The target is an LprI family lysozyme inhibitor protein from Pseudomonas.

Target sequence: MKKILFFAISFALLTQTAYSETGSNSNIDCSIQVDSQGIYECAKKKAKIADKILNEEYRNLKRRISSNYRGEPKLKEDTLKNLANSQNTWIKLRDSNCSLESIEIEKGTQAFETTNNNCIADESQKRTLYLKKLQPVLQ

Starting minibinder sequence: NDFFNQEGLSGEAKIYLSAVPMLDDEDDIGFLLDMVKEDKDLSTQEKIIVAQEIYQKTKDPKIKARVEAYIQELLSQ

In silico complex, binder last:
Amino acid sequence: MKKILFFAISFALLTQTAYSETGSNSNIDCSIQVDSQGIYECAKKKAKIADKILNEEYRNLKRRISSNYRGEPKLKEDTLKNLANSQNTWIKLRDSNCSLESIEIEKGTQAFETTNNNCIADESQKRTLYLKKLQPVLQ
Amino acid sequence: NDFFNQEGLSGEAKIYLSAVPMLDDEDDIGFLLDMVKEDKDLSTQEKIIVAQEIYQKTKDPKIKARVEAYIQELLSQ
């Protein structure tokens, strides 16, 4: 149904792209933020950065596997599939566990988002460390 | 990177060191410094090492000033 792009109108109305960049000052020093708005913004930014670092480490690991097993296409394929499944399952677990840690805080509040984002940041840093430790084994 | 291959570097320090060259957005570089300052698993020496790499990476004079102030604070302890 290529000519029925009224779903594309819905995508064009997606304000998600407009509000994804409404963040505060890019050079906030989070070590000195003491009010609730600053604490909320810093937790959100830390979760974003920790997730970005994790995704880059995941890509680095995929590249290393592809290079190390280029002469063994079956092993490469199986290893990359296992890694992708492990990562996708872990992301779901992270998000569920962070929701559980925030369960007594009302959803839609800054207190909820702060607790949830701090949890995401911490868990993402732990996962990044795990993926870096895998690299020596897979070399 | 033999300069960073000091014995006893924690896994956390190695994460930050490998992340520095990957960040091109000055906002992200500034928040990496904040993450270093708050990380309880980094030693004082590890914080200095990572902060020095952030200093070399950033082009933002405000971030350079923050890094300099932070390193001086750590050295005075």

Nothing here is measured: every structure and every effect on binding comes from computational prediction.

The first candidate carries Ser18Trp, in helix 1 of the binder, where the serine only grazes target Lys132. In this variant, the predicted interaction with the target is greatly weakened, and the starting design remains the parent sequence. The binder can no longer be placed reliably on the target. A likely reason is that the large indole ring needs more room than this site offers.

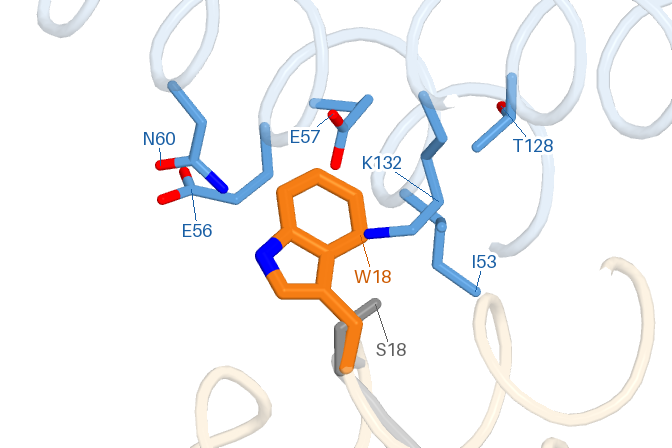
Ser18Trp laid onto the earlier pose near target Thr128 and Lys132, with the old side chain gray, the new one orange and target residues blue. The close-ups each come from a single predicted structure, whose polar contacts are dashed; the discussion ignores those that don't recur across predictions.

Met35Glu changes a residue in binder helix 2 that rests against target Ile49. Predicted affinity decreases sharply relative to the parent sequence, which is retained. No dependable bound arrangement emerges. Pressing a carboxylate against a hydrocarbon side chain strips away its water without giving it a partner, which probably accounts for the loss.

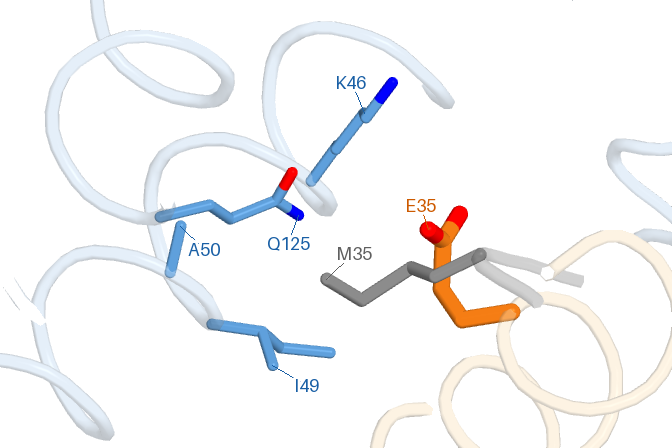
Met35Glu with target Lys46, Ile49, Ala50 and Gln125.

Met35Phe replaces the same methionine, again at the contact with target Ile49. What this does to predicted binding is reduce it, and the methionine stays. The docking is again uncertain, although the penalty is smaller than with glutamate. Nonpolar character alone seems insufficient: a flexible chain may settle where a rigid ring cannot.

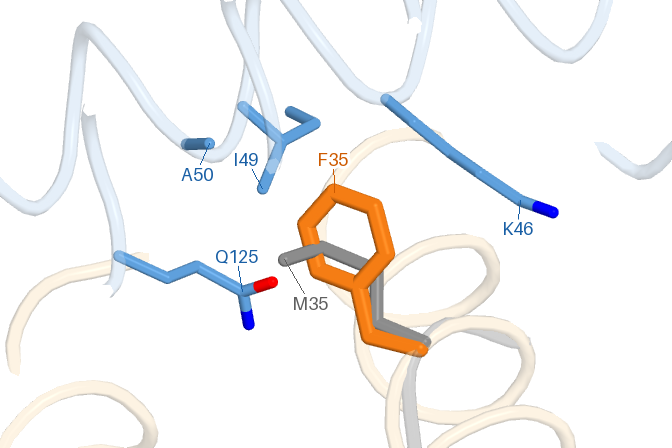
Met35Phe laid onto the earlier pose, beside target Lys46, Ile49 and Ala50.

Next comes Phe31Ile, also in helix 2, where the binder's ring lies against target Cys30, Cys42 and Lys45. This variant gains a great deal of predicted affinity and becomes the parent sequence. Ile31 leaves the cysteines, keeps Lys45 and reaches Lys46 and Ile49. Lysine has a long hydrocarbon stem beneath its charge, so the compact, branched isoleucine plausibly finds a better nonpolar fit along this target helix.

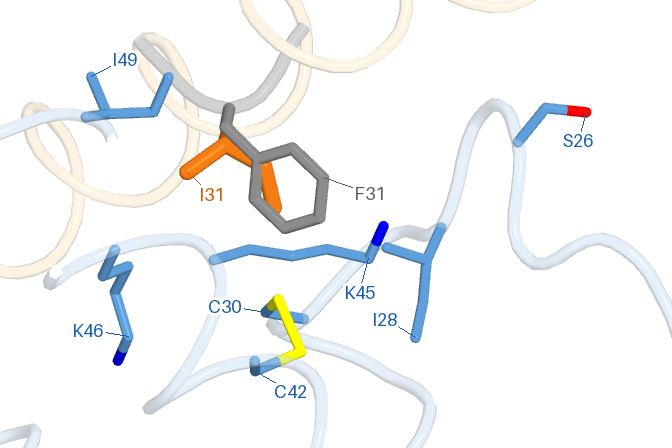
Phe31Ile among target Cys30, Cys42, Lys45, Lys46 and Ile49.

Leu23Met alters a binder loop residue that leans on target Lys52. Swapped into the parent sequence, the change does not appreciably alter predicted binding and is not adopted. Met23 touches target Ile49 instead, while the backbone of binder Met22 gains a hydrogen bond to target Lys52. These contacts appear to be an even trade.

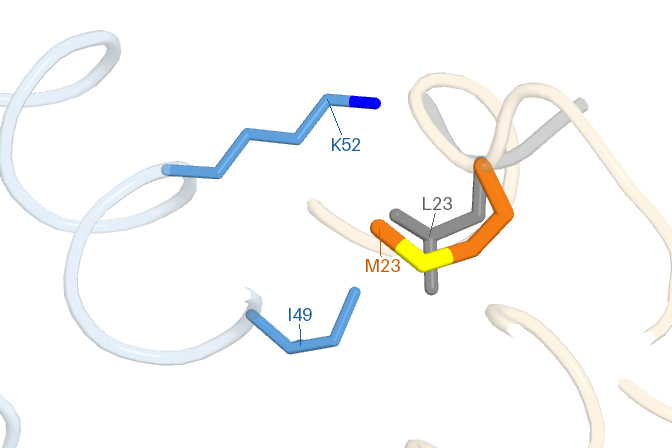
Leu23Met with target Ile49 and Lys52.

In helix 2, Asp28Pro replaces a binder residue that contacts target Ile49 and forms a salt bridge with target Lys52. With this candidate, modelled binding drops steeply, so the aspartate is kept. The complex has no well-defined geometry. Proline removes the negative charge and also constrains the backbone, and either effect could be responsible.

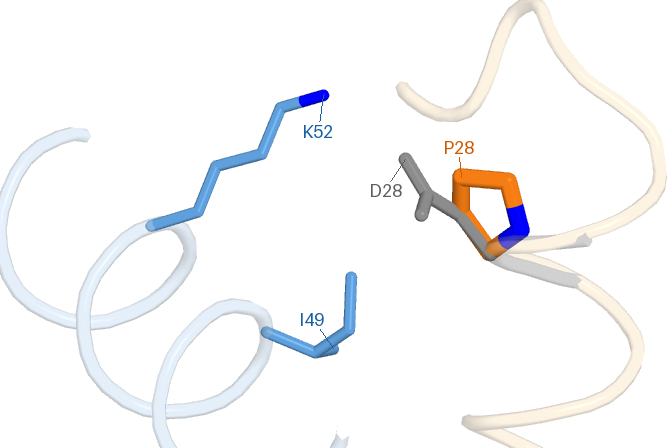
Asp28Pro laid onto the earlier pose, next to target Ile49 and Lys52.

Asp34Ser is further along helix 2. The binder's aspartate touches target Cys30 and hydrogen bonds to its backbone, but also sits near the like charge of target Asp29. In the Asp34Ser variant, the predicted interaction is strengthened, and this becomes the parent sequence. Serine preserves the Cys30 contacts and adds a hydrogen bond to Asp29, though binder Met35 loses a contact with target Ala50. Relief of charge repulsion is the likely benefit.

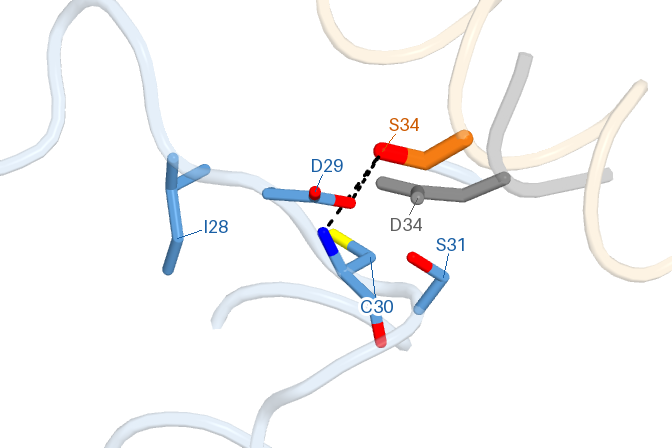
Asp34Ser beside target Ile28, Asp29, Cys30 and Ser31.

The next candidate has Leu32Phe, at a helix 2 position that only brushes target Ile49 and Ile53. Computed affinity roughly matches that of the parent sequence, which keeps its leucine. The ring settles against Ile53, but binder Asp39 loses a hydrogen bond to target Gln125. The gain in packing may simply be offset by that loss.

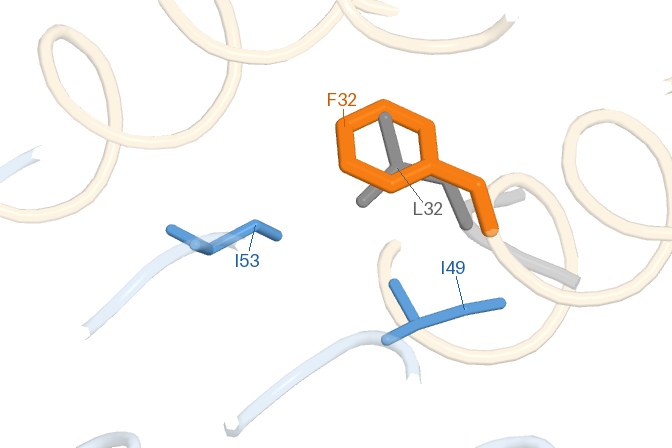
Leu32Phe with target Ile49 and Ile53.

Ala19Ile enlarges a residue in binder helix 1 that sits against target Ile53. The effect on predicted binding is a large reduction, and the change is discarded. No trustworthy placement of the binder is found. Where a methyl group already reaches the target, a branched side chain probably holds the two helices apart.

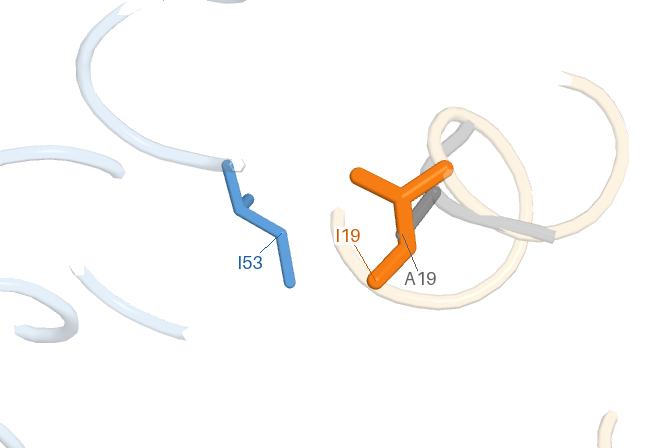
Ala19Ile laid onto the earlier pose, facing target Ile53.

Ile63Asp moves us to binder helix 4, where the isoleucine makes only glancing contact with target Asn27. The variant loses much of its predicted affinity, leaving the parent sequence as it is. Asp63 does touch Asn27 and hydrogen bond to it. However, binder Lys37 and Asp39 lose their hydrogen bonds to target Ser31 and Gln125, respectively, and binder Arg66 no longer rests on target Asp29. One new bond apparently cannot repay this wider disturbance.

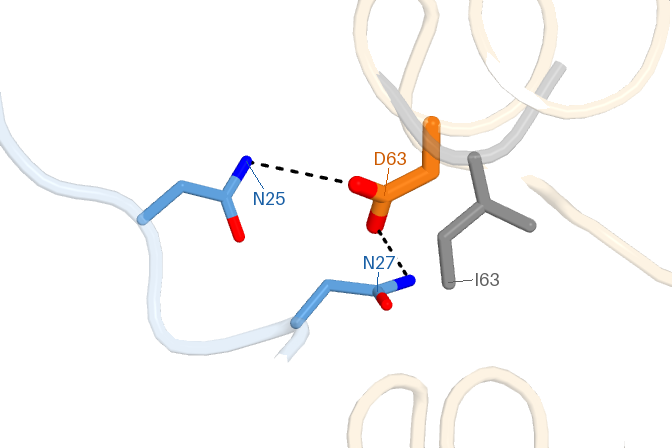
Ile63Asp near target Asn25 and Asn27, with the old binder laid onto the new pose.

Back in helix 1, Met22Lys replaces a binder side chain that spreads across target Lys52, Ile53 and Glu56. Placed in the parent sequence, it leaves predicted binding essentially unaltered and is not carried forward. Lys22 still lies against Glu56 and now forms a salt bridge with it, but gives up the other contacts, and the bond from binder Asp39 to target Gln125 disappears. Charge pairing seems to compensate for what is lost, and no more.

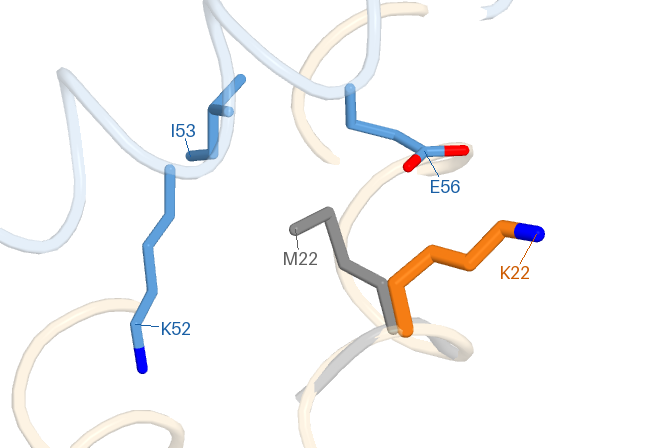
Met22Lys with target Lys52, Ile53 and Glu56.

Ser34Ala removes the hydroxyl from the binder residue that hydrogen bonds to target Asp29 and the Cys30 backbone. Modelled binding holds steady, and serine stays in the parent sequence. The binder shifts, with Ala34 touching target Cys30 and Ser31, and binder Ile31 reaching Cys30. Binder Ile15, Lys37 and Arg66 lose interactions with target Lys132, Asp29 and Asn27, respectively. Since alanine does about as well, the earlier gain at position 34 probably owes more to removing the charge than to serine's hydrogen bonds.

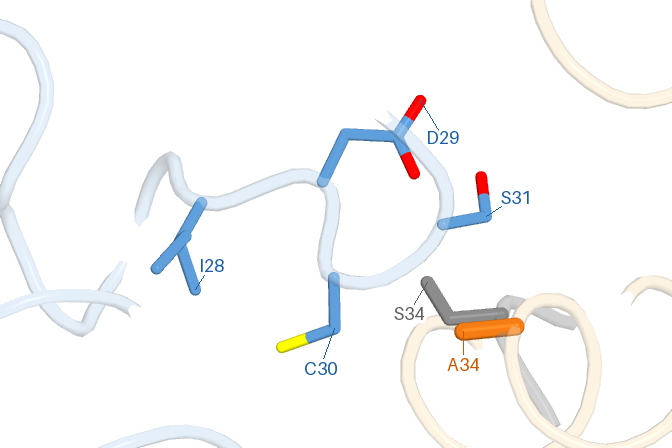
Ser34Ala beside target Asp29, Cys30 and Ser31.

Ile63Met returns to the helix 4 residue that skims target Asn27. In this variant, the predicted interaction is weakened, so the isoleucine is retained. Met63 makes fuller contact with Asn27, binder Asp60 gains a hydrogen bond to it, and binder Arg66 switches its bond to that residue's backbone. Binder Leu23 also closes on target Lys52. These contacts do not explain the decline.

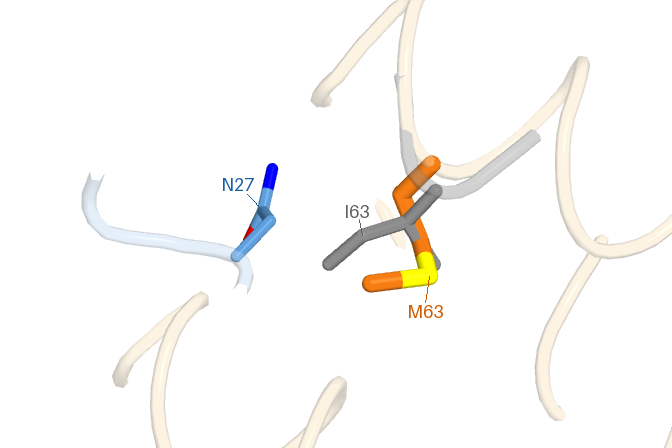
Ile63Met at target Asn27, with the old binder laid onto the new pose.

Glu38Arg reverses a charge in binder helix 2. The glutamate forms a salt bridge with target Lys46, touches target Ser31 and hydrogen bonds to its backbone. Predicted affinity falls far below that of the parent sequence, and the change is dropped. Arg38 still touches Ser31, but brings a positive charge close to Lys46, and binder Asp39 loses its bond to target Gln125. Turning attraction into repulsion is the likely cause.

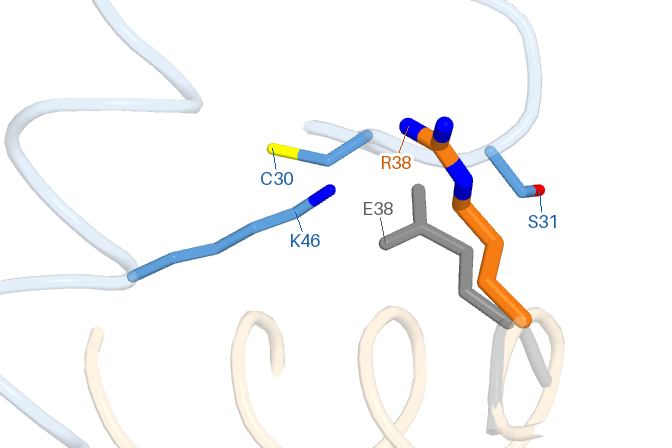
Glu38Arg with target Cys30, Ser31 and Lys46.

Ala19Gly removes the binder methyl group that meets target Ile53. What this does to predicted binding is essentially nothing, and the parent sequence keeps alanine. Glycine is left with only a faint contact to Ile53. Taken with the isoleucine result, this suggests that position 19 matters more for being small than for the packing it supplies.

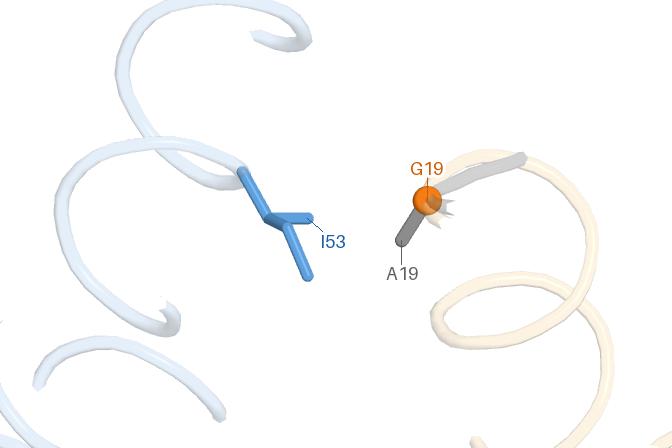
Ala19Gly opposite target Ile53, with the old binder laid onto the new pose.

Leu23Tyr changes the binder loop residue that, in the current parent sequence, lies just within reach of target Lys52. The variant suffers a large loss of predicted affinity and is set aside. Its position on the target becomes uncertain. Since leucine and methionine are both accommodated, the bulk and rigidity of the aromatic ring may be the problem.

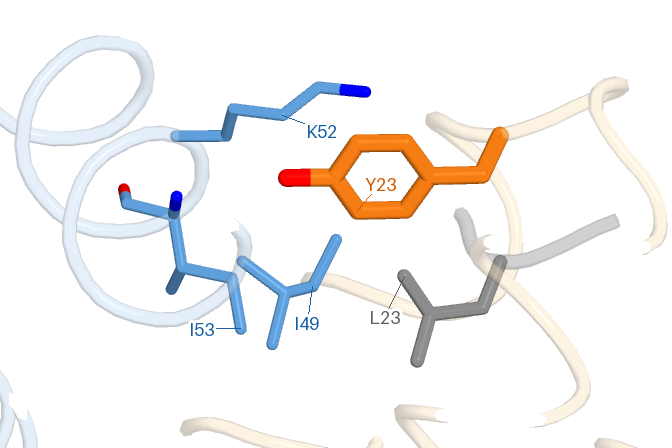
Leu23Tyr near target Ile49, Lys52 and Ile53.

Glu38Lys again replaces the binder glutamate that pairs with target Lys46 and bonds to the target Ser31 backbone. Swapped into the parent sequence, it severely impairs predicted binding, so glutamate remains. Lys38 touches Ser31 and sits near the like charge of Lys46, while binder Asp39 and Arg66 lose hydrogen bonds to target Gln125 and Asn27, respectively. The agreement between lysine and arginine points to charge rather than side-chain shape.

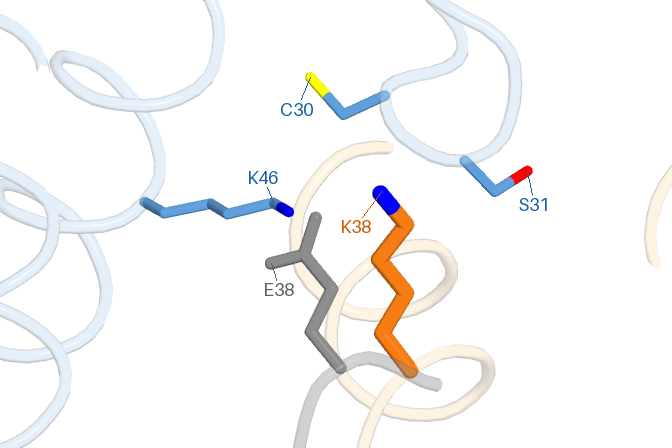
Glu38Lys with target Cys30, Ser31 and Lys46.

Pro21Glu changes a residue in binder helix 1 that has no persistent contact with the target. With this candidate, modelled binding rises, and it becomes the parent sequence. Glu21 makes no lasting contact either; the binder shifts, and its Asp39 loses the hydrogen bond to target Gln125. The contacts do not account for the gain. Replacing proline may ease the helix, or the added charge may suit the lysine-rich target surface from a distance.

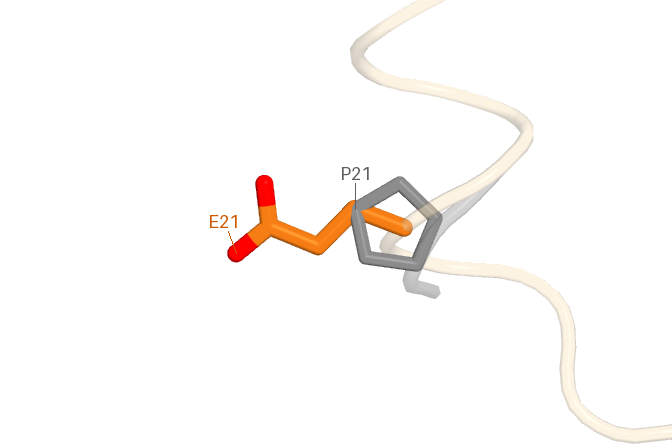
Pro21Glu with the old binder laid onto the new pose and no target residue close enough to be drawn.

The best design overall combines Phe31Ile, Asp34Ser and Pro21Glu. It is predicted to bind far better than the starting design, with a confidently modelled interface.

Final sequence: NDFFNQEGLSGEAKIYLSAVEMLDDEDDIGILLSMVKEDKDLSTQEKIIVAQEIYQKTKDPKIKARVEAYIQELLSQ

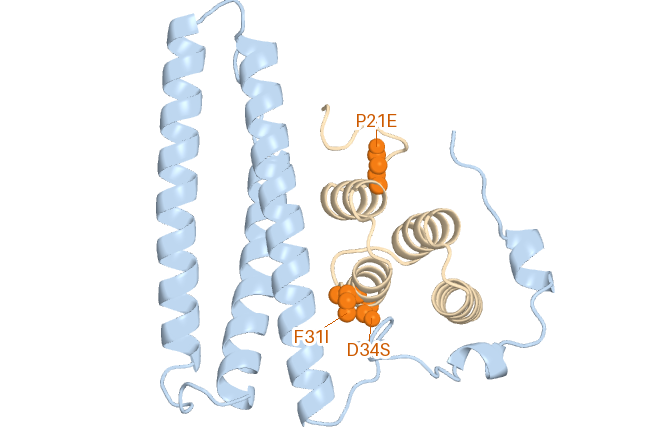
The whole final complex, with the target pale blue, the binder pale orange and the side chains that differ from the start as orange spheres.

The predictions favor a binder that covers target Ile49, Ile53 and the neighboring lysine stems with nonpolar side chains of modest size: isoleucine at binder position 31, methionine at 35, and alanine or glycine at 19. Binder position 22, beside target Glu56, accepts methionine or lysine. Binder Ile15 and Tyr16 extend the interface to target Thr128, Leu129, Lys132 and Gln125, though neither is varied here.

Around this patch, the predictions favor complementary charges. Binder Asp27, Asp28 and Glu38 pair with target Lys45, Lys52 and Lys46, respectively, while binder Lys37 and Arg66 pair with target Asp29. Binder position 34, also beside Asp29, does best small and neutral. Isoleucine is preferred at binder position 63, next to target Asn27, and glutamate is preferred over proline at 21, away from direct contact.

They disfavor, on the binder, aromatic rings at 18, 23, 31 and 35, extra bulk at 19, proline at 28, negative charge at 34, 35 and 63, and positive charge at 38.